The target was integration host factor subunit alpha, from Pseudomonadota.

Target sequence: MASLTKADLAENLVETIGLTKKDAKDLVEGFFQVIRESLVDREQVKLSGFGNFEVREKSQRPGRNPKTGEEIPITARTVVTFRPGQKLKAKVENYMQE

Starting nanobody sequence: QVQLVESGGGLVQAGGSLRLSCAASGFTVNSNVMNWFRRAPGKEREFVAAIWGTRSKTFYTDSVQGRFTISRDHAKNTVSLQMNSLRPEDTAVYYCAALTMDGSKLVFYWGQGTRVTVSA

Co-folded model of the target and the binder:
Amino acid sequence: MASLTKADLAENLVETIGLTKKDAKDLVEGFFQVIRESLVDREQVKLSGFGNFEVREKSQRPGRNPKTGEEIPITARTVVTFRPGQKLKAKVENYMQE
Amino acid sequence: QVQLVESGGGLVQAGGSLRLSCAASGFTVNSNVMNWFRRAPGKEREFVAAIWGTRSKTFYTDSVQGRFTISRDHAKNTVSLQMNSLRPEDTAVYYCAALTMDGSKLVFYWGQGTRVTVSA
């Protein structure tokens, strides 16, 4: 099964809203750029009817070099998580359960 | 719950200016692609302007470039459209819209619209 692409999303906008191909492409690029930039700035992205993207900080914590046994701290890191909303969860569950 | 409420429409003479405002609730305007569209009498809805990103990237349809300015106010959670050098062909109902996702499709949340009439 082929993957959904940004080009597919743009084509949907052309078909459903009547945008030019250029405008549809630009809006799709802008949509994902907003998500990217917001997450880089550590802001949560809430997409009503779909889900939330969140940025979580993982604290520095103890670790150990497996070769030497030397204590080497696991560095702090940033992770991005997605939490689907109730509407999306219901759609996915109903499709699979027919 | 997502709501978009436009205001600021009215009657103005050609060459004049008007500022539209869109109050958003249920989401943050700075975290979304915010748009203005318009529908002229007897015509299909057309794209006017969009703003997105923390660097406030903007783009405009050719016919309004240089005359209209889209902007945001994070504290008030509003989007505005400053319309200068208005022409009779700018007469339309103007809609605020937020781009989001419904399943595998991008869709817009639409406001109710605010009417702008530009007289000769």
């Amino acid at each position: 099964m082929a993957s959904l692409t940004k080009a597919d999303l743009a084509e949907n906008l052309v078909e459903t809203i009547g945008l030019t191909k250029k405008d549809a492409k630009d809006l799709v690029e802008g949509f994902f750029q907003v998500i990217r930039e917001s997450l880089v700035d550590r802001e949560q992205v809430k997409l009503s009817g779909f889900g939330n993207f969140e940025v979580r900080e993982k604290s520095q914590r103890p670790g150990r070099n497996p070769k030497t046994g030397e204590e080497i701290p696991i560095t702090a890191r940033t992770v991005v998580t997605f939490r689907p909303g109730q509407k999306l969860k219901a759609k996915v569950e109903n499709y699979m359960q027919e | 719950q997502v709501q978009l409420v436009e205001s600021g429409g009215g009657l103005v003479q050609a060459g004049g200016s008007l500022r539209l405002s869109c109050a958003a609730s249920g989401f943050t305007v700075n975290s979304n692609v915010m748009n203005w569209f318009r529908r002229a009498p007897g015509k299909e809805r057309e794209f006017v302007a969009a703003i997105w990103g923390t660097r406030s990237k903007t783009f405009y349809t050719d016919s309004v470039q240089g005359r209209f300015t889209i902007s945001r106010d994070h504290a008030k959670n509003t989007v505005s459209l400053q319309m200068n050098s208005l022409r009779p062909e700018d007469t339309a109902v103007y809609y605020c819209a937020a781009l989001t996702m419904d399943g595998s499709k991008l869709v817009f949340y639409w406001g109710q619209g605010t009417r702008v009439t530009v007289s000769a």

All structures and binding effects were predicted by computation, and none was measured experimentally.

## Mutant 1: Thr54Arg

Thr54, in the binder's CDR2, lay against target Glu37, bonded to it through the backbone, and hydrogen-bonded to target Asp41. Versus the starting design, Thr54Arg was predicted to bind better, and it became the parent for further changes. Arginine kept the Glu37 contacts and formed a salt bridge with Asp41, so positive charge probably suited this acidic patch.

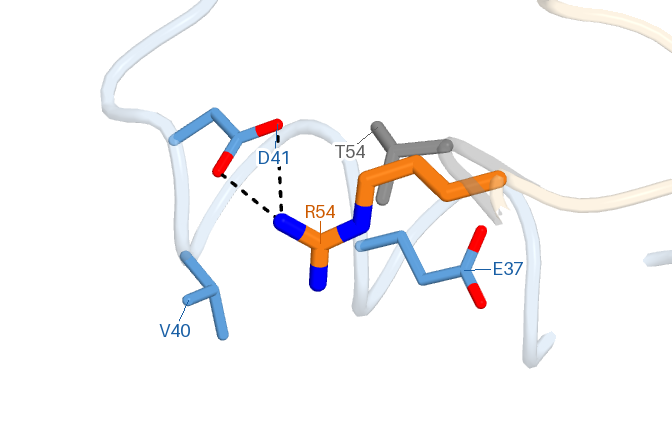
Thr54Arg beside target Glu37, Val40 and Asp41, with the old side chain gray, the new one orange and target residues blue. In every panel, a dashed line is a polar contact in that particular model; the text follows the consensus of the predictions, so the two can differ.

## Mutant 2: Leu106Val

Leu106 in CDR3 nestled among target Leu9, Leu13, Val28 and Phe31. Computationally, the binder carrying Leu106Val bound far less favorably than the parent and was dropped. It could not be placed reliably on the target. Valine may have been too short for this hydrophobic pocket.

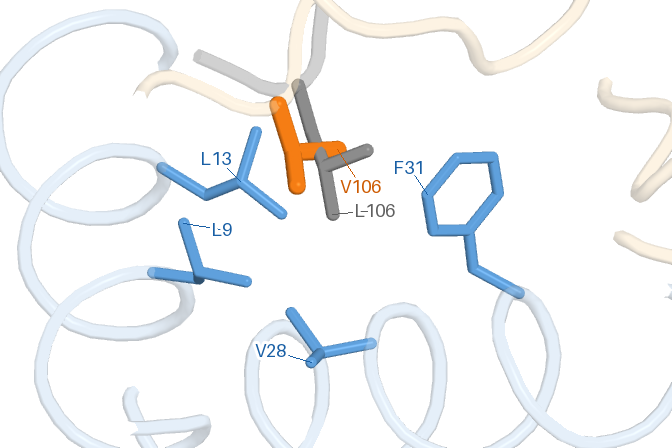
Leu106Val with target Leu9, Leu13, Val28 and Phe31.

## Mutant 3: Trp52Tyr and Lys105Thr

Trp52 in CDR2 contacted target Asp26, Gly30 and Val34, while Lys105 in CDR3 met target Asn12. The predicted effect of the pair was stronger binding, and this mutant became the parent. Tyrosine traded Asp26 for target Gln33, and threonine hydrogen-bonded to Asn12. Either the smaller ring's fit or the new bond could have helped.

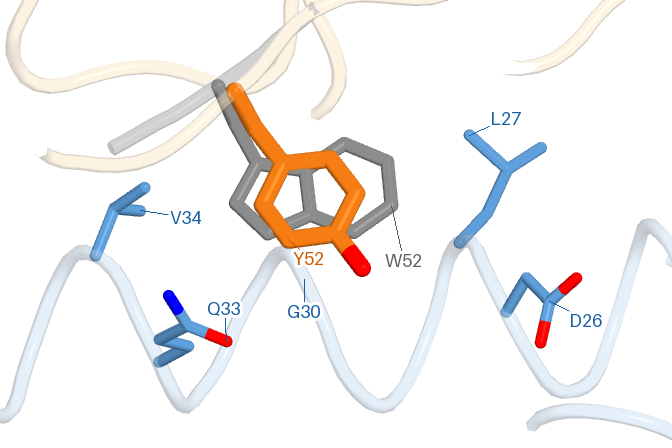
Trp52Tyr with target Asp26, Leu27, Gly30, Gln33 and Val34.

## Mutant 4: Tyr52Thr and Phe59Arg

In CDR2, Tyr52 covered target Gly30, Gln33 and Val34, and Phe59 covered target Asp23, Asp26 and Leu27. Versus the parent, the pair was predicted to bind worse and was discarded. Threonine only grazed the helix. Arginine formed salt bridges with Asp23 and Asp26 but approached the positive target Lys22. Lost aromatic packing, repulsion or both may have outweighed those bridges.

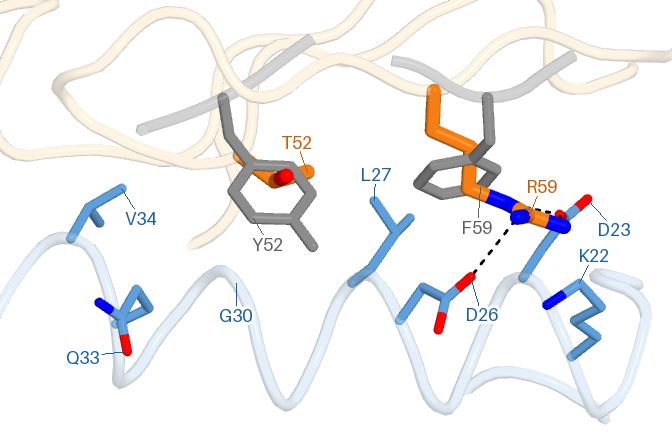
Phe59Arg and Tyr52Thr with target Lys22, Asp23, Asp26, Leu27, Gly30, Gln33 and Val34.

## Mutant 5: Asn32Tyr and Ser104Gly

Asn32 in CDR1 only brushed target Val34, as Ser104 in CDR3 did target Leu4 and Leu9. Computationally, the binder carrying both changes bound comparably to the parent, which stayed. Neither new residue engaged the target firmly, which may explain the tie, and the bond from binder Thr105 to target Asn12 disappeared without evident cost.

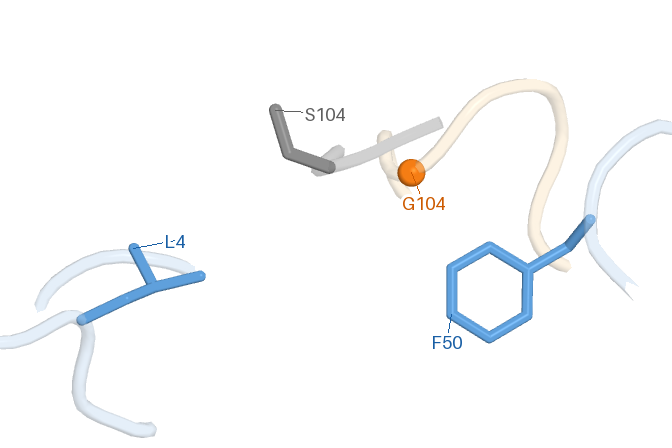
Ser104Gly with target Leu4 and Phe50.

## Mutant 6: Ser104Phe

Binder Ser104, at the fringe of target Leu4 and Leu9, was next changed alone. The expected effect of Ser104Phe was stronger binding, and it was carried forward. The ring settled against target Leu4 and Leu88, probably burying nonpolar surface that serine and glycine could not cover. Nearby, binder Met101 reached target Leu9, and binder Gly103 gained a backbone hydrogen bond with target Gly49.

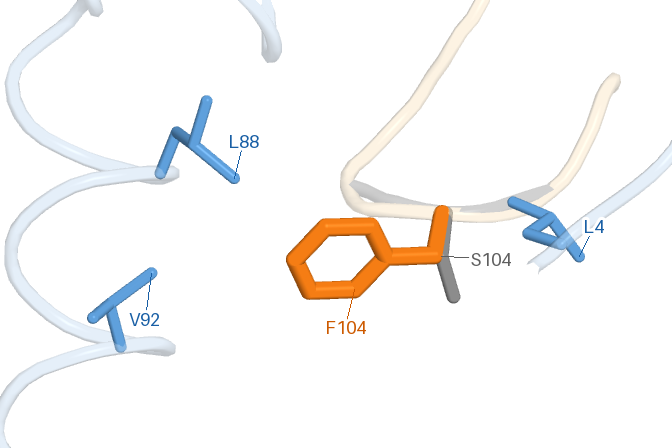
Ser104Phe with target Leu4, Leu88 and Val92.

## Mutant 7: Phe108Asn

Phe108 in CDR3 rested on target Ile17. Versus the parent, Phe108Asn was predicted to bind far worse and was rejected. Asparagine scarcely reached Ile17, although binder Trp110 now contacted it. A small polar amide was presumably poor cover for this nonpolar spot.

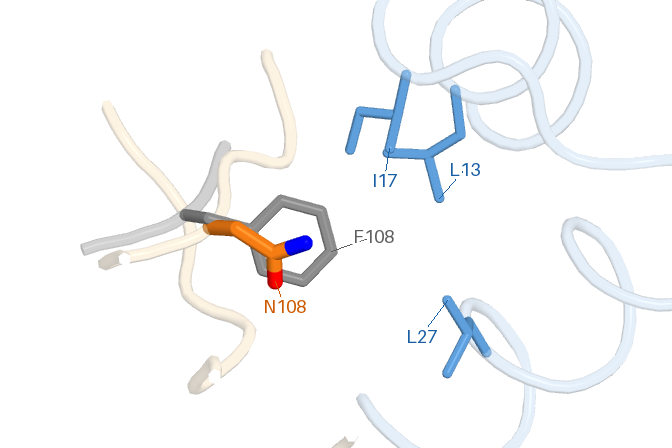
Phe108Asn with target Leu13, Ile17 and Leu27.

## Mutant 8: Tyr52Phe and Phe59Leu

Binder Tyr52 lay over target Gly30, Gln33 and Val34, and binder Phe59 over target Asp23, Asp26 and Leu27. Computationally, the double mutant bound comparably to the parent and was not adopted. Phenylalanine retained Gly30 and Gln33, and leucine only Asp26. Bulky nonpolar side chains apparently sufficed here despite the narrower contact.

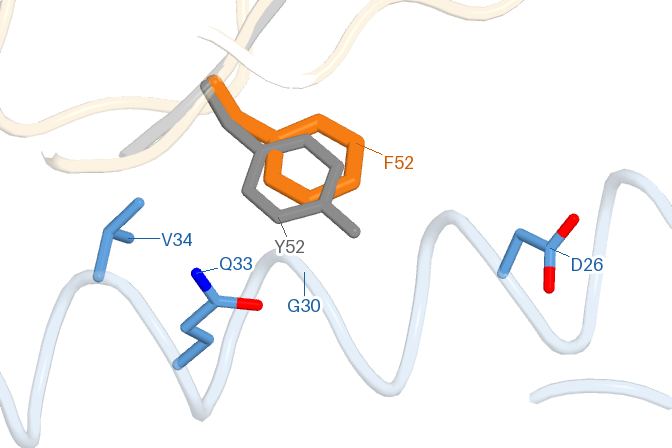
Tyr52Phe with target Asp26, Gly30, Gln33 and Val34.

## Mutant 9: Asn35Ile

Asn35 in CDR1 made glancing contact with target Leu27. Asn35Ile left predicted binding neither stronger nor weaker, so the parent stood. Isoleucine remained just as peripheral, which probably limited its effect, although binder Phe108 gained contact with target Leu13 and Leu27.

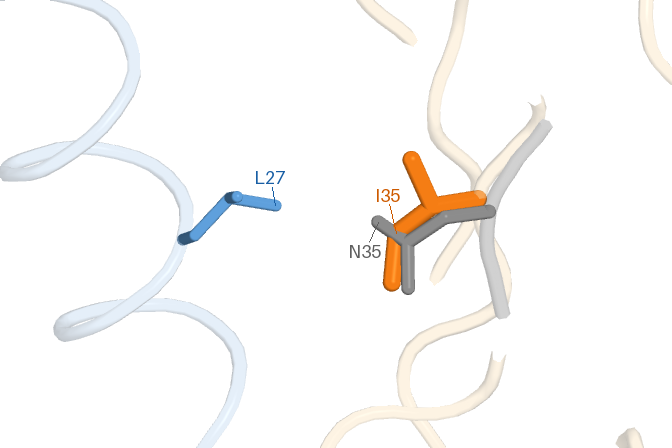
Asn35Ile with target Leu27.

## Mutant 10: Phe104Tyr and Leu106Ile

In CDR3, Phe104 contacted target Leu4 and Leu88, and Leu106 filled the target pocket of Leu9, Leu13, Val28 and Phe31. Versus the parent, the pair was modelled as binding worse and was set aside. Tyrosine lost Leu88 and only skimmed Leu4, while isoleucine lost Leu13. The added hydroxyl, the altered branching or both may have disturbed nonpolar packing.

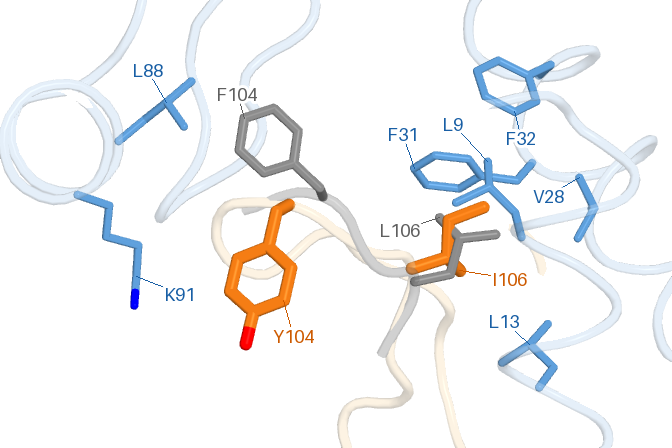
Leu106Ile and Phe104Tyr with target Leu9, Leu13, Val28, Phe31, Phe32, Leu88 and Lys91.

## Mutant 11: Leu106Ile

Binder Leu106, in that same pocket, was then changed alone. Computationally, the binder carrying Leu106Ile bound unfavorably compared with the parent and was dropped. Isoleucine touched the same pocket residues, but binder Met101 lost target Leu9 and binder Tyr109 lost a hydrogen bond to target Ser48. Branching next to the backbone, shared with valine, may have fitted the loop poorly.

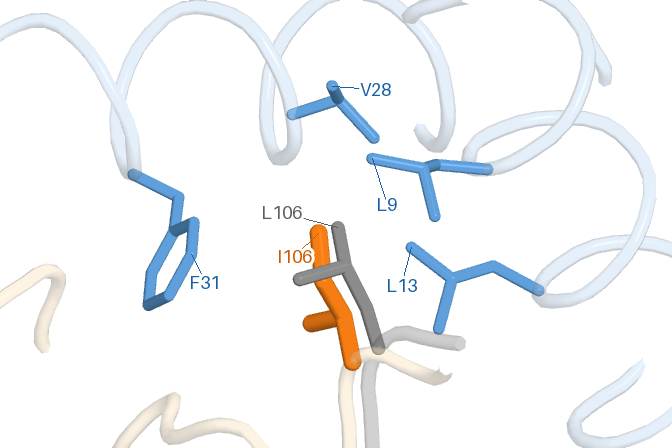
Leu106Ile with target Leu9, Leu13, Val28 and Phe31.

## Mutant 12: Lys57Arg

Lys57 in CDR2 had no persistent partner on the target. Lys57Arg had essentially no effect on predicted binding and was not kept. Arginine found no lasting partner either, so the position probably contributed little.

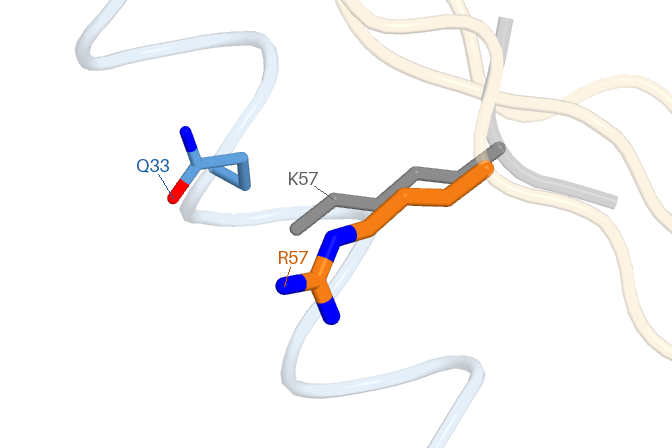
Lys57Arg with target Gln33.

## Mutant 13: Gly103Ile

Gly103 in CDR3 shared a backbone hydrogen bond with target Gly49. Versus the parent, Gly103Ile was predicted to bind about equally well, and glycine stayed. Isoleucine gave up that bond and leaned on target Lys87, Leu88 and Lys91, while binder Phe104 lost Leu88. Gains and losses may have cancelled.

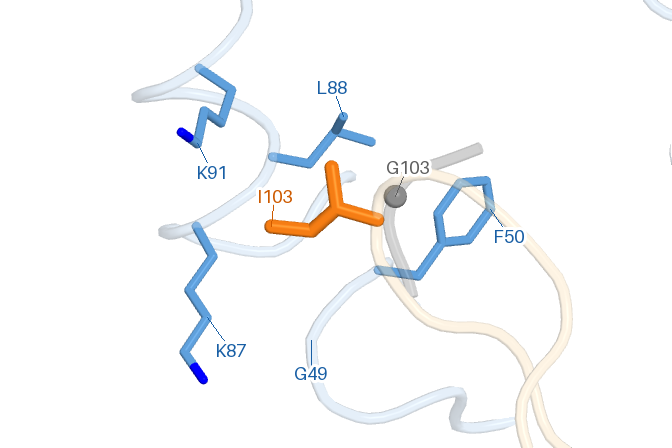
Gly103Ile with target Gly49, Phe50, Lys87, Leu88 and Lys91.

## Mutant 14: Asn32Leu and Gly103Leu

Binder Asn32 lightly touched target Val34, and binder Gly103 bonded to target Gly49. Computationally, the binder carrying both leucines bound comparably to the parent, which was retained. Leu32 stayed marginal, while Leu103 kept the backbone bond and added target Lys87, Leu88 and Lys91. The contacts did not explain why this brought no gain.

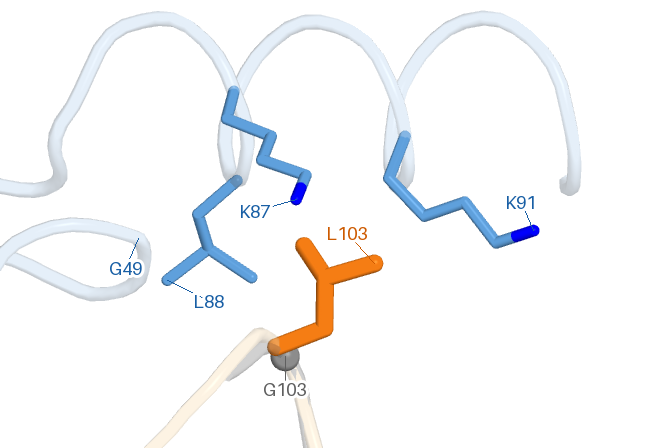
Gly103Leu with target Gly49, Lys87, Leu88 and Lys91.

## Mutant 15: Tyr52Thr and Asp102Gln

Binder Tyr52 spanned target Gly30, Gln33 and Val34, and Asp102 in CDR3 formed a salt bridge with target Lys91. The predicted effect of the pair was much weaker binding, and neither change was kept. Threonine held only Gly30, and glutamine made no stable contact. Losing the ring and losing the charge could both have mattered, but neither was tested alone.

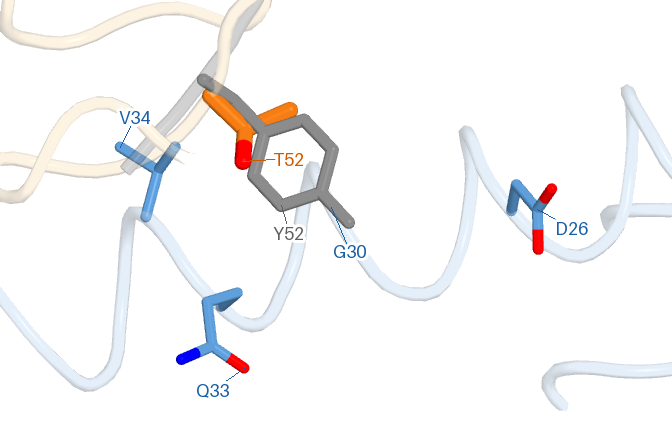
Tyr52Thr with target Asp26, Gly30, Gln33 and Val34.

## Mutant 16: Val33Asp and Leu106Ile

Val33 in CDR1 sat against target Gly30 and Val34, and binder Leu106 occupied its hydrophobic pocket. Versus the parent, the pair was predicted to bind far worse and was rejected. No dependable bound arrangement emerged. Since Leu106Ile alone cost less, aspartate probably added harm by placing charge against nonpolar surface.

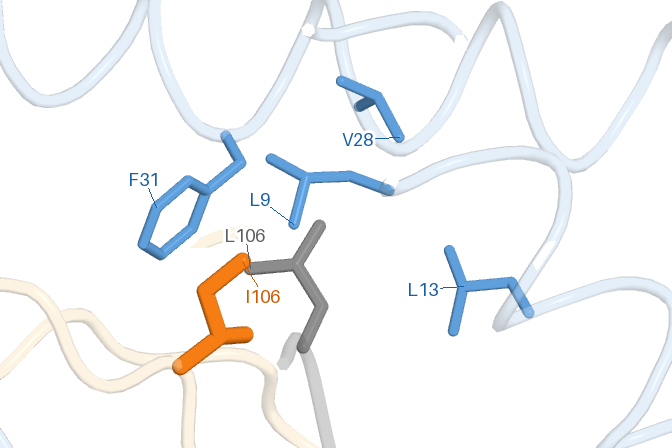
Leu106Ile, laid onto the parent's pose, with target Leu9, Leu13, Val28 and Phe31.

## The resulting design

Mutant 6 was the best overall, carrying Trp52Tyr, Thr54Arg, Ser104Phe and Lys105Thr. It was predicted to bind far better than the start, with a confidently modelled interface.

Final sequence: QVQLVESGGGLVQAGGSLRLSCAASGFTVNSNVMNWFRRAPGKEREFVAAIYGRRSKTFYTDSVQGRFTISRDHAKNTVSLQMNSLRPEDTAVYYCAALTMDGFTLVFYWGQGTRVTVSA

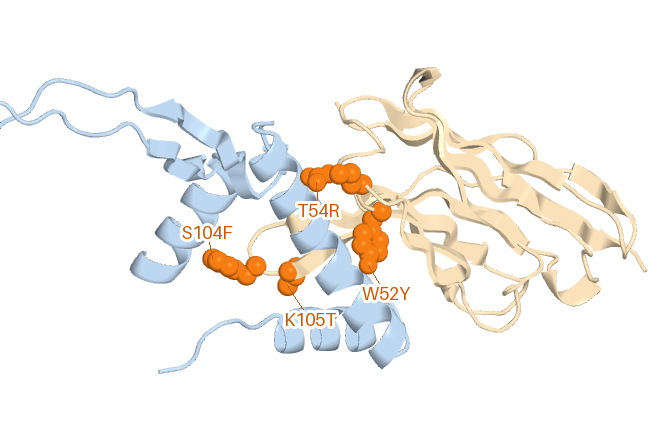
The final complex, with the target pale blue, the binder pale orange and side chains that differ from the start as orange spheres.

The predictions favored a largely hydrophobic CDR3: Leu106 in the target pocket of Leu9, Leu13, Val28 and Phe31, Phe108 on target Ile17, and Phe104 on target Leu4 and Leu88. Binder Leu99 and Met101 also covered target Phe31 but were never varied. Along the target helix spanning Asp23 to Val34, they favored nonpolar Val33 in the binder, a ring at position 52 and a bulky nonpolar residue at 59. Charge appeared useful where it met its opposite, as with binder Arg54 at target Asp41 and, less certainly, binder Asp102 at target Lys91.

Binder positions 32, 35, 57 and 103 tolerated the changes tried without gain. The predictions argued against valine or isoleucine at 106 and asparagine at 108. On the evidence of paired changes only, they also argued against aspartate at 33, threonine at 52, arginine at 59 and loss of the charge at 102.